Researcher: The target is the ribonuclease P protein component of Leuconostoc mesenteroides subsp. mesenteroides: MRKTFRIKKPEEFQHVFNKHRSVANKYFIVYQMDKPEQKHFRVGLSVSKKVGKAHERVWVKRRIRQSLLELKPELPQELDLLVIARPAAAHRSQKFLKNQMIHVLKLAKILKEENE

The starting antibody Fv is: VH: QVQLVQSGAEVKKPGSSVKVSCKASGGSFEDYTISWVRQAPGQGLEYLGEVLPLIGMKNYNKKFKGRVTITADKSTSTAYMELSSLRSEDTAVYYCARNDMITEGSLEPPDYWGQGTMVTVSS VL: DVVMTQSPLSLPVTLGQPASISCRSSQSLLDSQGDNQLNWFQQRPGQSPRRLIYKASNRASGVPDRFSGSGSGTDFTLKISRVEAEDVGVYYCMQYYDSPITFGQGTKLEIK

A model of the two together, with the target as the first chain:
């Protein structure tokens, strides 16, 4: 995932958190903030220290980024996301984490339901 | 069942500080925000701020920024609110509250409240 | 800050009669997903607040169906279809749309 899709500044993380627009499943908490006129979505990542050691947390971050890259065509562009990995996300396969990412993004109404 | 138990009443002098604790039991602690709300005698509710213990993310009401410090200790499932430079108008009941998830879905506004902690500021 | 204005501030009601409380926000509380981030709380004398309604119209768990919420954007209403003695207390609206979280002034419901 290119750096232009990443939220790096602490104040920008804080802005998304302050909007209180959050949804969770067992594996992820997702905060969202509307960004009118933004060209593409951006994502900030945080991983619970209970997921494991530094390399284990980096591993989970990589899986989240890969999942969002694969979902990129379906994501709205005028959006900032804060994705927080909960301890249950530890030691899960790429496929499992992607499925759980799809689930939580549908709960957040960021991805469309397939009920039509 | 989630319970929030707060520390006992305090009497403080102007210019001092107070630190109120909020211990959570009966459920997950770190995954939910703990909010702090106060109520002066005969007055309405006023938000102070909140913390998400999982990552230490905080939000403060700018009215109190610089005087309010909100923290969480995950090892004891306890949140804290410290108010410094106390004034007589800070006399109030201080509540902690935890947000709620109705199902796996939205994290809704607080629905689990502590019993309140009376803080009296007098000379 | 989003200013929340309640009306009336005092509401004497005869037992068994309906009650209605209005809440107005200084800006729209309707988010991009179609949810109104407006909540109602009840505070009985000597007790902590209790959530009644979230997202303008959804009753919280354990809240009787005589309580209902409606409205969208900037104007919201809490209704009690038949007031009971246990409904005495102060009612607050609260916006959860933007930081800081803000409350209305409160409406004191009393039995006359």

Modeller: All structures and outcomes here are computed predictions, with no binding measured.

Researcher: Numbering each chain sequentially, with target residues unprefixed, what do VH D31→W and VH I55→T do? The aspartate forms a salt bridge with R86, and the isoleucine rests against S46 and I84.

Modeller: They are predicted to impair binding severely. No reliable pose emerges, so contacts cannot explain why. Added bulk near R86 or less hydrophobic cover for I84 could contribute.

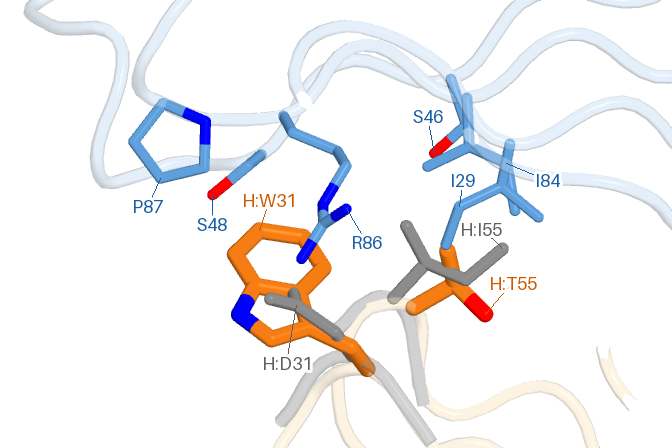
VH D31→W and VH I55→T near S46, I84 and R86, with old side chains gray, new ones orange and target residues blue. These views use one predicted model apiece and draw its polar contacts as dashes; the text follows the consensus of the predictions, so the two can differ.

Researcher: What about VH L52→I with VH S106→N? The leucine lies against F17 and Y31; the serine grazes S22 and V23.

Modeller: Predicted binding is greatly impaired. Both new residues keep the same partners, while VH D31 loses packing against R86 and VH E104 reaches H103. These small shifts leave the large effect unexplained.

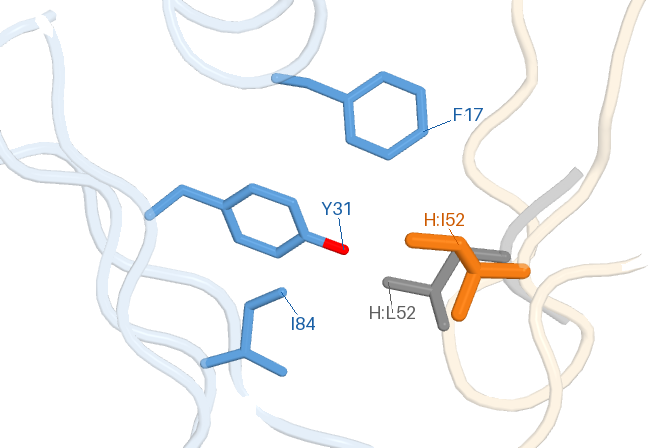
VH L52→I beside F17, Y31 and I84.

Researcher: At those same positions, take VH L52→W and VH S106→T, adding VL S32→A and VL Y97→R. VL S32 hydrogen-bonds to D34, and VL Y97 brushes K19.

Modeller: This is predicted to impair binding sharply. Tryptophan adds I29, but alanine gives up the D34 bond, and arginine lands beside R21, where like charges probably repel. The salt bridge from VH E30 to K50 also disappears.

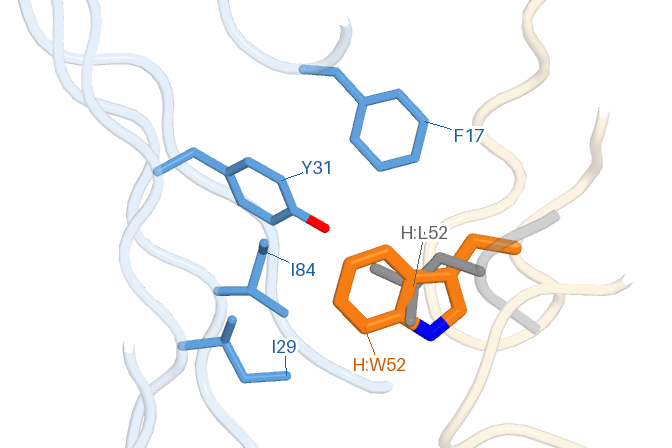
VH L52→W among F17, I29, Y31 and I84.

Researcher: How do VH D31→L, VH I55→L, VH N59→D and VL D31→S fare? The original residues meet R86, S46 and I84, F17, and R21, respectively.

Modeller: The variant is predicted to impair binding. The salt bridges to both arginines vanish, VH L55 misses I84, and VH D59 leaves F17. Weaker charge pairing and looser packing may share the blame.

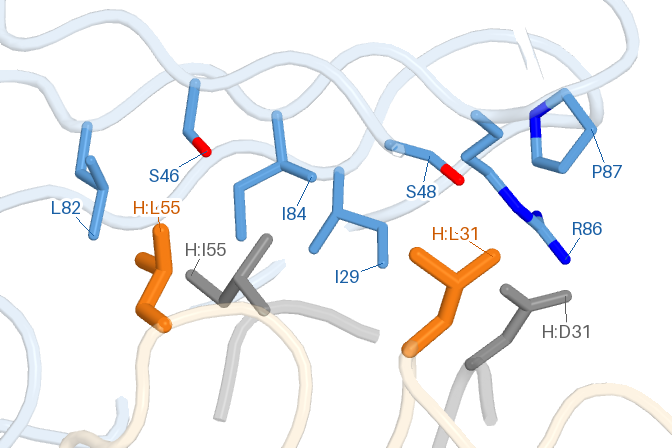
VH D31→L and VH I55→L near S46, I84 and R86.

Researcher: And VH E30→Y with VL S99→Y? The glutamate pairs with K50, and the serine touches N18.

Modeller: Binding is predicted to be impaired. VH Y30 lies against K50 and P87, while VL Y99 stays on N18. The extra aromatic surface apparently cannot repay the loss of the salt bridge and of a hydrogen bond from VL Q33 to the A108 backbone.

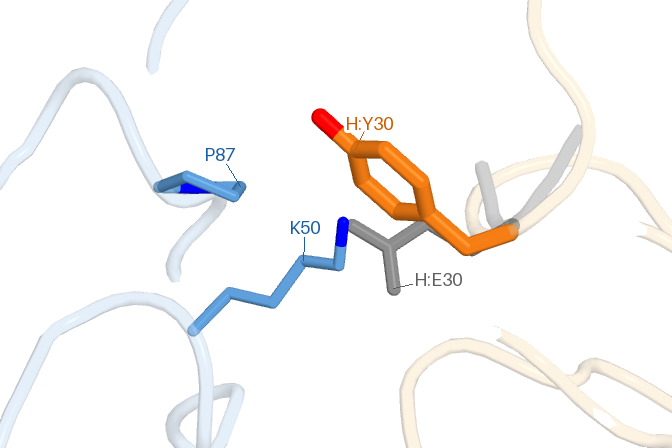
VH E30→Y beside K50 and P87.

Researcher: Suppose VH L52→W comes with VH M57→Y. The leucine contacts F17 and Y31, the methionine F13 and F17.

Modeller: That pair is expected to impair binding. Tryptophan trades F17 for I29 and I84, and tyrosine adds Q14. Elsewhere, VH D31 loses R86 and VH E50 loses its hydrogen bond to H20, suggesting that the larger rings displace polar contacts.

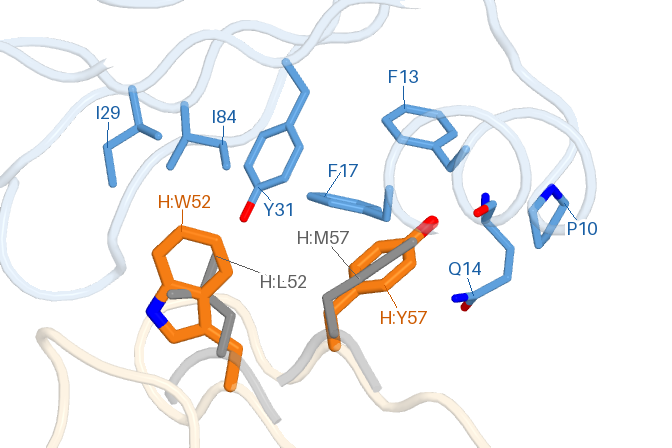
VH L52→W and VH M57→Y near F13, F17, Y31 and I84.

Researcher: What follows from VH L107→P and VL D35→N? The leucine touches S22 and A24, bonding backbone to backbone with S22; the aspartate just reaches K109.

Modeller: They are predicted to impair binding. Proline, which has no amide hydrogen, still touches S22 but loses the bond and A24. Asparagine finds no stable partner, and its loop loses polar links to R21, Q32 and D34. Either loop could be responsible.

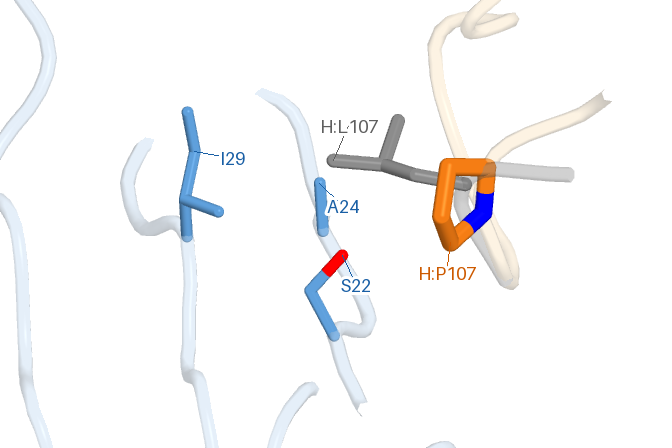
VH L107→P near S22, A24 and I29.

Researcher: Consider VH E50→H and VH M101→L. The glutamate hydrogen-bonds to H20, and the methionine sits against A24.

Modeller: Predicted binding is essentially unchanged, so the starting design remains the incumbent. Histidine contacts F17 instead of H20, and leucine makes no lasting contact. A new backbone bond between VH T103 and K26 may help offset the losses.

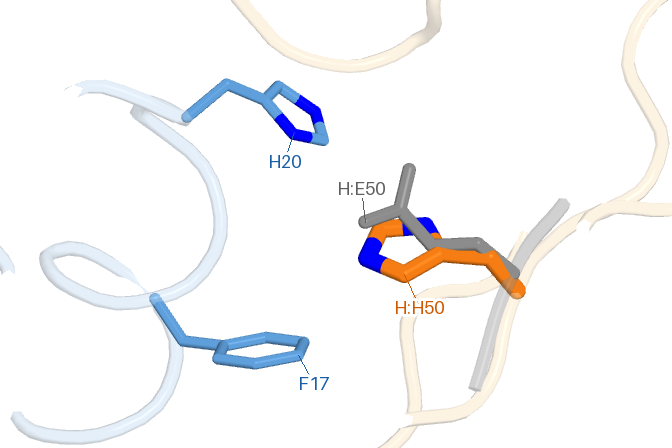
VH E50→H beside F17 and H20.

Researcher: What of VH L54→I with VH I102→P? The leucine meets S48 and I84; VH I102 has no consistent partner.

Modeller: This variant is predicted to improve binding and becomes the incumbent. VH I54 keeps both contacts and adds R86, while proline makes no stable contact. The branched side chain may fit better, or proline may stiffen CDR-H3; the pair does not separate these effects.

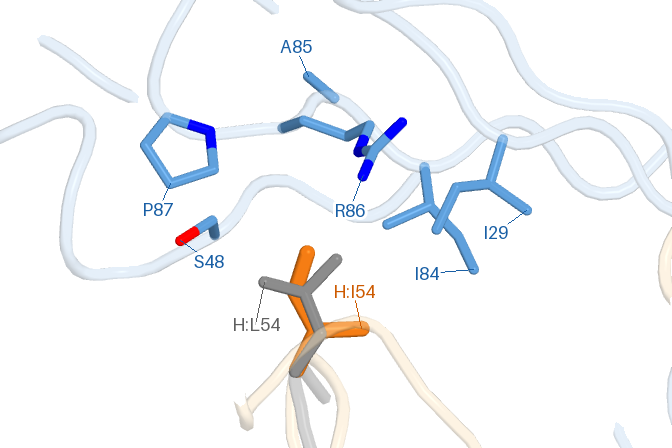
VH L54→I near S48, I84 and R86.

Researcher: On that incumbent, take VH E30→D, VH P110→K, VL Q37→Y and VL Y97→D. The glutamate touches K50, VL Y97 skims K19, and the other two have no regular contact.

Modeller: Together they are predicted to improve binding, and all four carry forward. VH D30 forms a salt bridge with K50, VL Y37 hydrogen-bonds to R21, and VL D97 pairs with both K19 and R21. VH K110 stays unengaged. Matching the basic patch plausibly outweighs two backbone bonds lost from CDR-H3.

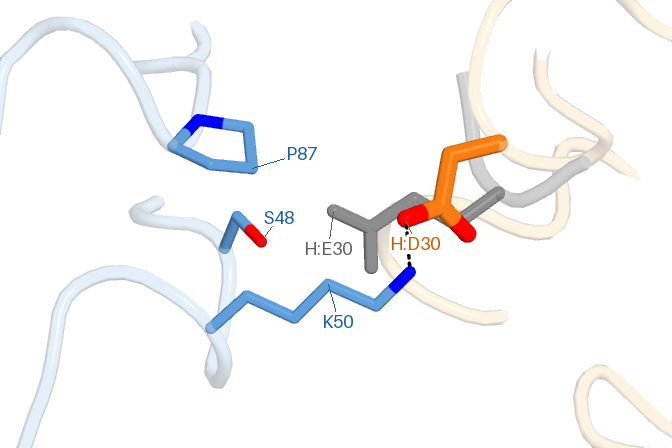
VH E30→D near S48, K50 and P87.

Researcher: How about VH D31→N and VH N59→F? The aspartate pairs with R86, and VH N59 now touches F17 and hydrogen-bonds to N18.

Modeller: Predicted binding improves, making this the incumbent. VH N31 nestles against A24, I29 and R86, while VH D30 switches its salt bridge from K50 to R86. Phenylalanine rests on N18, and CDR-L3 gains backbone bonds to N18 and H20. One acid near R86 may suffice, freeing its neighbour to pack.

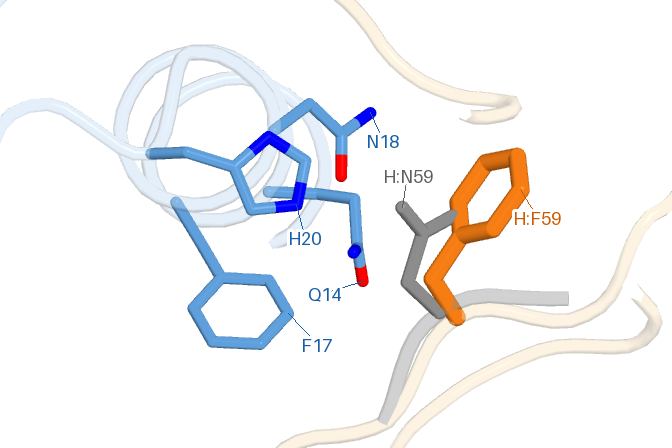
VH N59→F near Q14, F17, N18 and H20.

Researcher: What happens with VH T33→S and VL Y37→M? The threonine grazes F17 and Y31; the tyrosine lies along R21.

Modeller: The substitutions are predicted to impair binding. Serine meets F17 and methionine retains R21, but VL Y96 loses its backbone bond to H20 and VL D97 its salt bridge to R21. CDR-L3 may be seated differently, though the contacts give no clear cause.

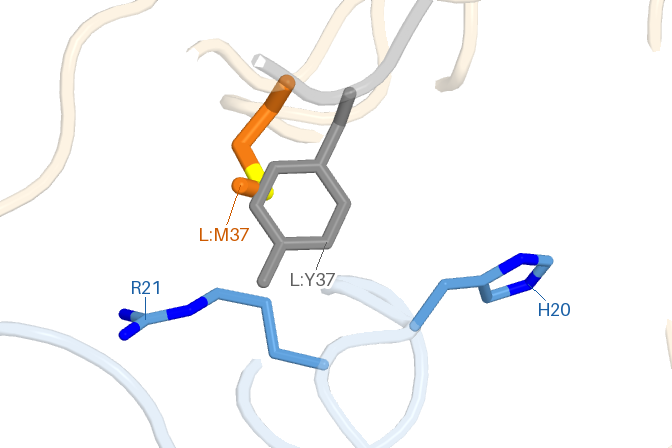
VL Y37→M beside H20 and R21.

Researcher: Take VH D30→E, VH I54→F, VL Q33→N and VL D97→Y. VH D30 pairs with R86, and the isoleucine contacts I29, S48, I84 and R86. The glutamine bonds to Q32 and the A108 and K109 backbones, and VL D97 bridges K19 and R21.

Modeller: Here the prediction is severely impaired binding. Glutamate keeps R86 and phenylalanine adds P87, but the shorter asparagine loses its hydrogen bonds and tyrosine loses both salt bridges. Those VL losses are a plausible cause, even though VL D98 picks up K19.

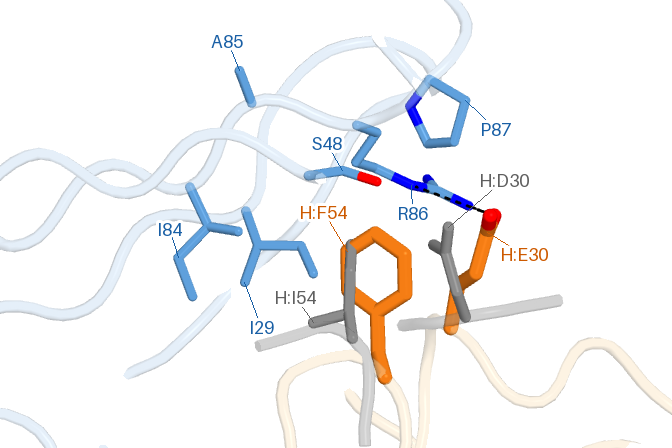
VH I54→F and VH D30→E near I29, I84, R86 and P87.

Researcher: And VH I55→Q, VH F59→Q, VH E104→L and VL Y96→Q? In order, the old residues touch S46 and I84, N18, N25 and H103, and H20.

Modeller: They are predicted to impair binding greatly. The VH glutamines make hydrogen bonds to S46, N18 and H20, but leucine shifts to target L107 and VL Q96 scarcely reaches H20. New hydrogen bonds must compete with water and probably cannot replace the lost packing.

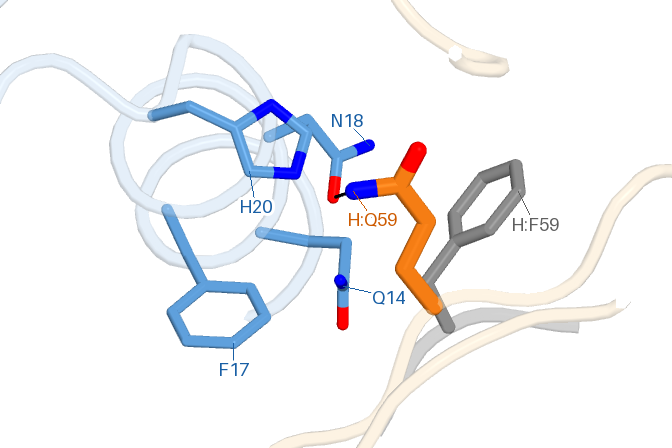
VH F59→Q near F17, N18 and H20.

Researcher: What if VH F59→N and VL Y37→Q restore two starting residues? The rings currently rest on N18 and R21.

Modeller: Binding is predicted to stay about level, and the incumbent stands. Asparagine touches F17 and bonds to N18, while glutamine keeps R21. CDR-L3 loses two backbone bonds and its R21 salt bridge, perhaps offset by gains such as VL Q33 bonding to R21. Neither ring appears essential.

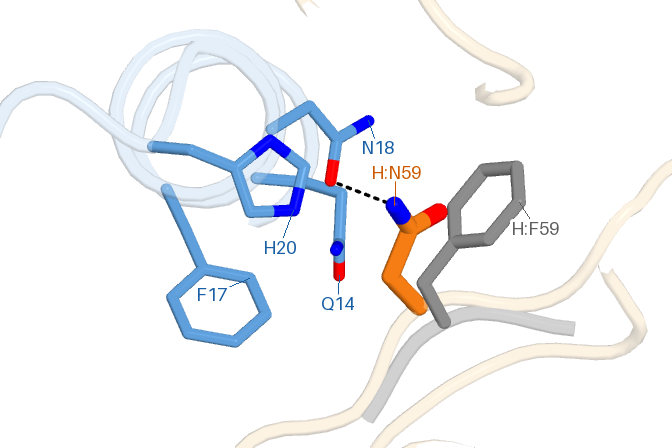
VH F59→N near F17, N18 and H20.

Researcher: How do VH D30→E, VH K110→P, VH D111→L and VL Y37→R fare? VH D30 pairs with R86, the tyrosine contacts R21, and the other two lack stable contacts.

Modeller: This variant is predicted to impair binding. Glutamate switches to K50, and proline and leucine remain unengaged. Arginine bonds to the K19 and H20 backbones but brings positive charge beside R21, which loses its bridge to VL D97. Repulsion is a likely contributor.

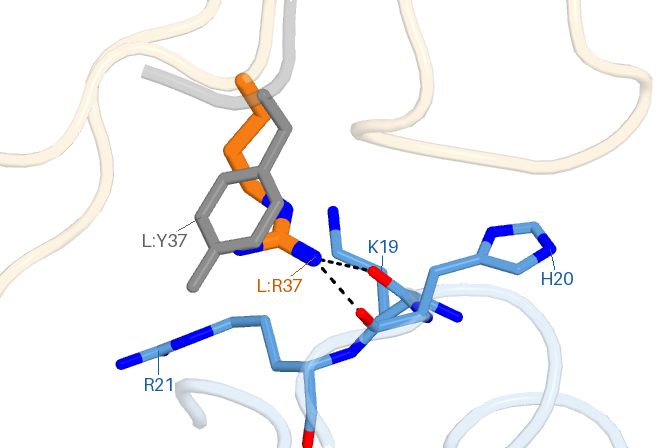
VL Y37→R beside K19, H20 and R21.

Researcher: Which design comes out best overall?

Modeller: The incumbent, carrying VH E30→D, D31→N, L54→I, N59→F, I102→P and P110→K, plus VL Q37→Y and Y97→D. Together these are predicted to improve binding greatly over the start, with a confidently modelled interface. Its sequence is: VH: QVQLVQSGAEVKKPGSSVKVSCKASGGSFDNYTISWVRQAPGQGLEYLGEVLPIIGMKFYNKKFKGRVTITADKSTSTAYMELSSLRSEDTAVYYCARNDMPTEGSLEPKDYWGQGTMVTVSS VL: DVVMTQSPLSLPVTLGQPASISCRSSQSLLDSQGDNYLNWFQQRPGQSPRRLIYKASNRASGVPDRFSGSGSGTDFTLKISRVEAEDVGVYYCMQYDDSPITFGQGTKLEIK

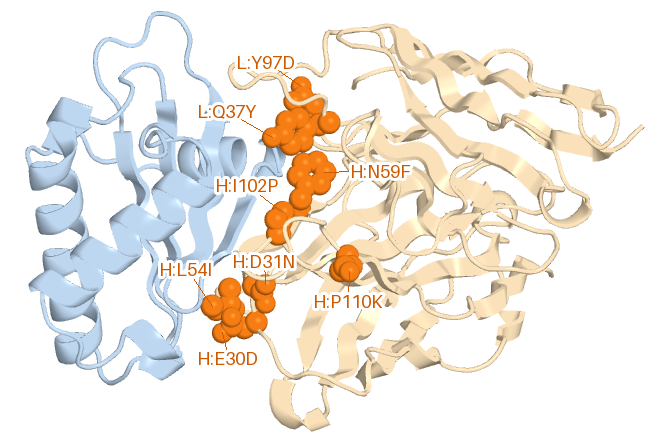
The final complex, with the target pale blue, the binder pale orange and side chains that differ from the start as orange spheres.

Researcher: What does this target want from a binder?

Modeller: The predictions favor medium-sized hydrophobic residues, VH L52, I54, I55 and M57, over the target's F13, F17, Y31 and I84. Around them, they favor acids facing basic residues: VH D30 at R86, VL D31 at R21, and VL D97 at K19 and R21. Neutral VH N31 packs beside R86, VH P102 bonds through its backbone to A24, VL Q33 offers a long polar reach to Q32, and the VL Y96 ring covers H20. VH 59 and VL 37 accept either their rings or the starting amides.

The predictions argue against arginine near R21, tryptophan at VH 52, polar residues at VH 55, and giving up salt bridges without a replacement. Because every variant combines substitutions, each single-position preference remains an inference.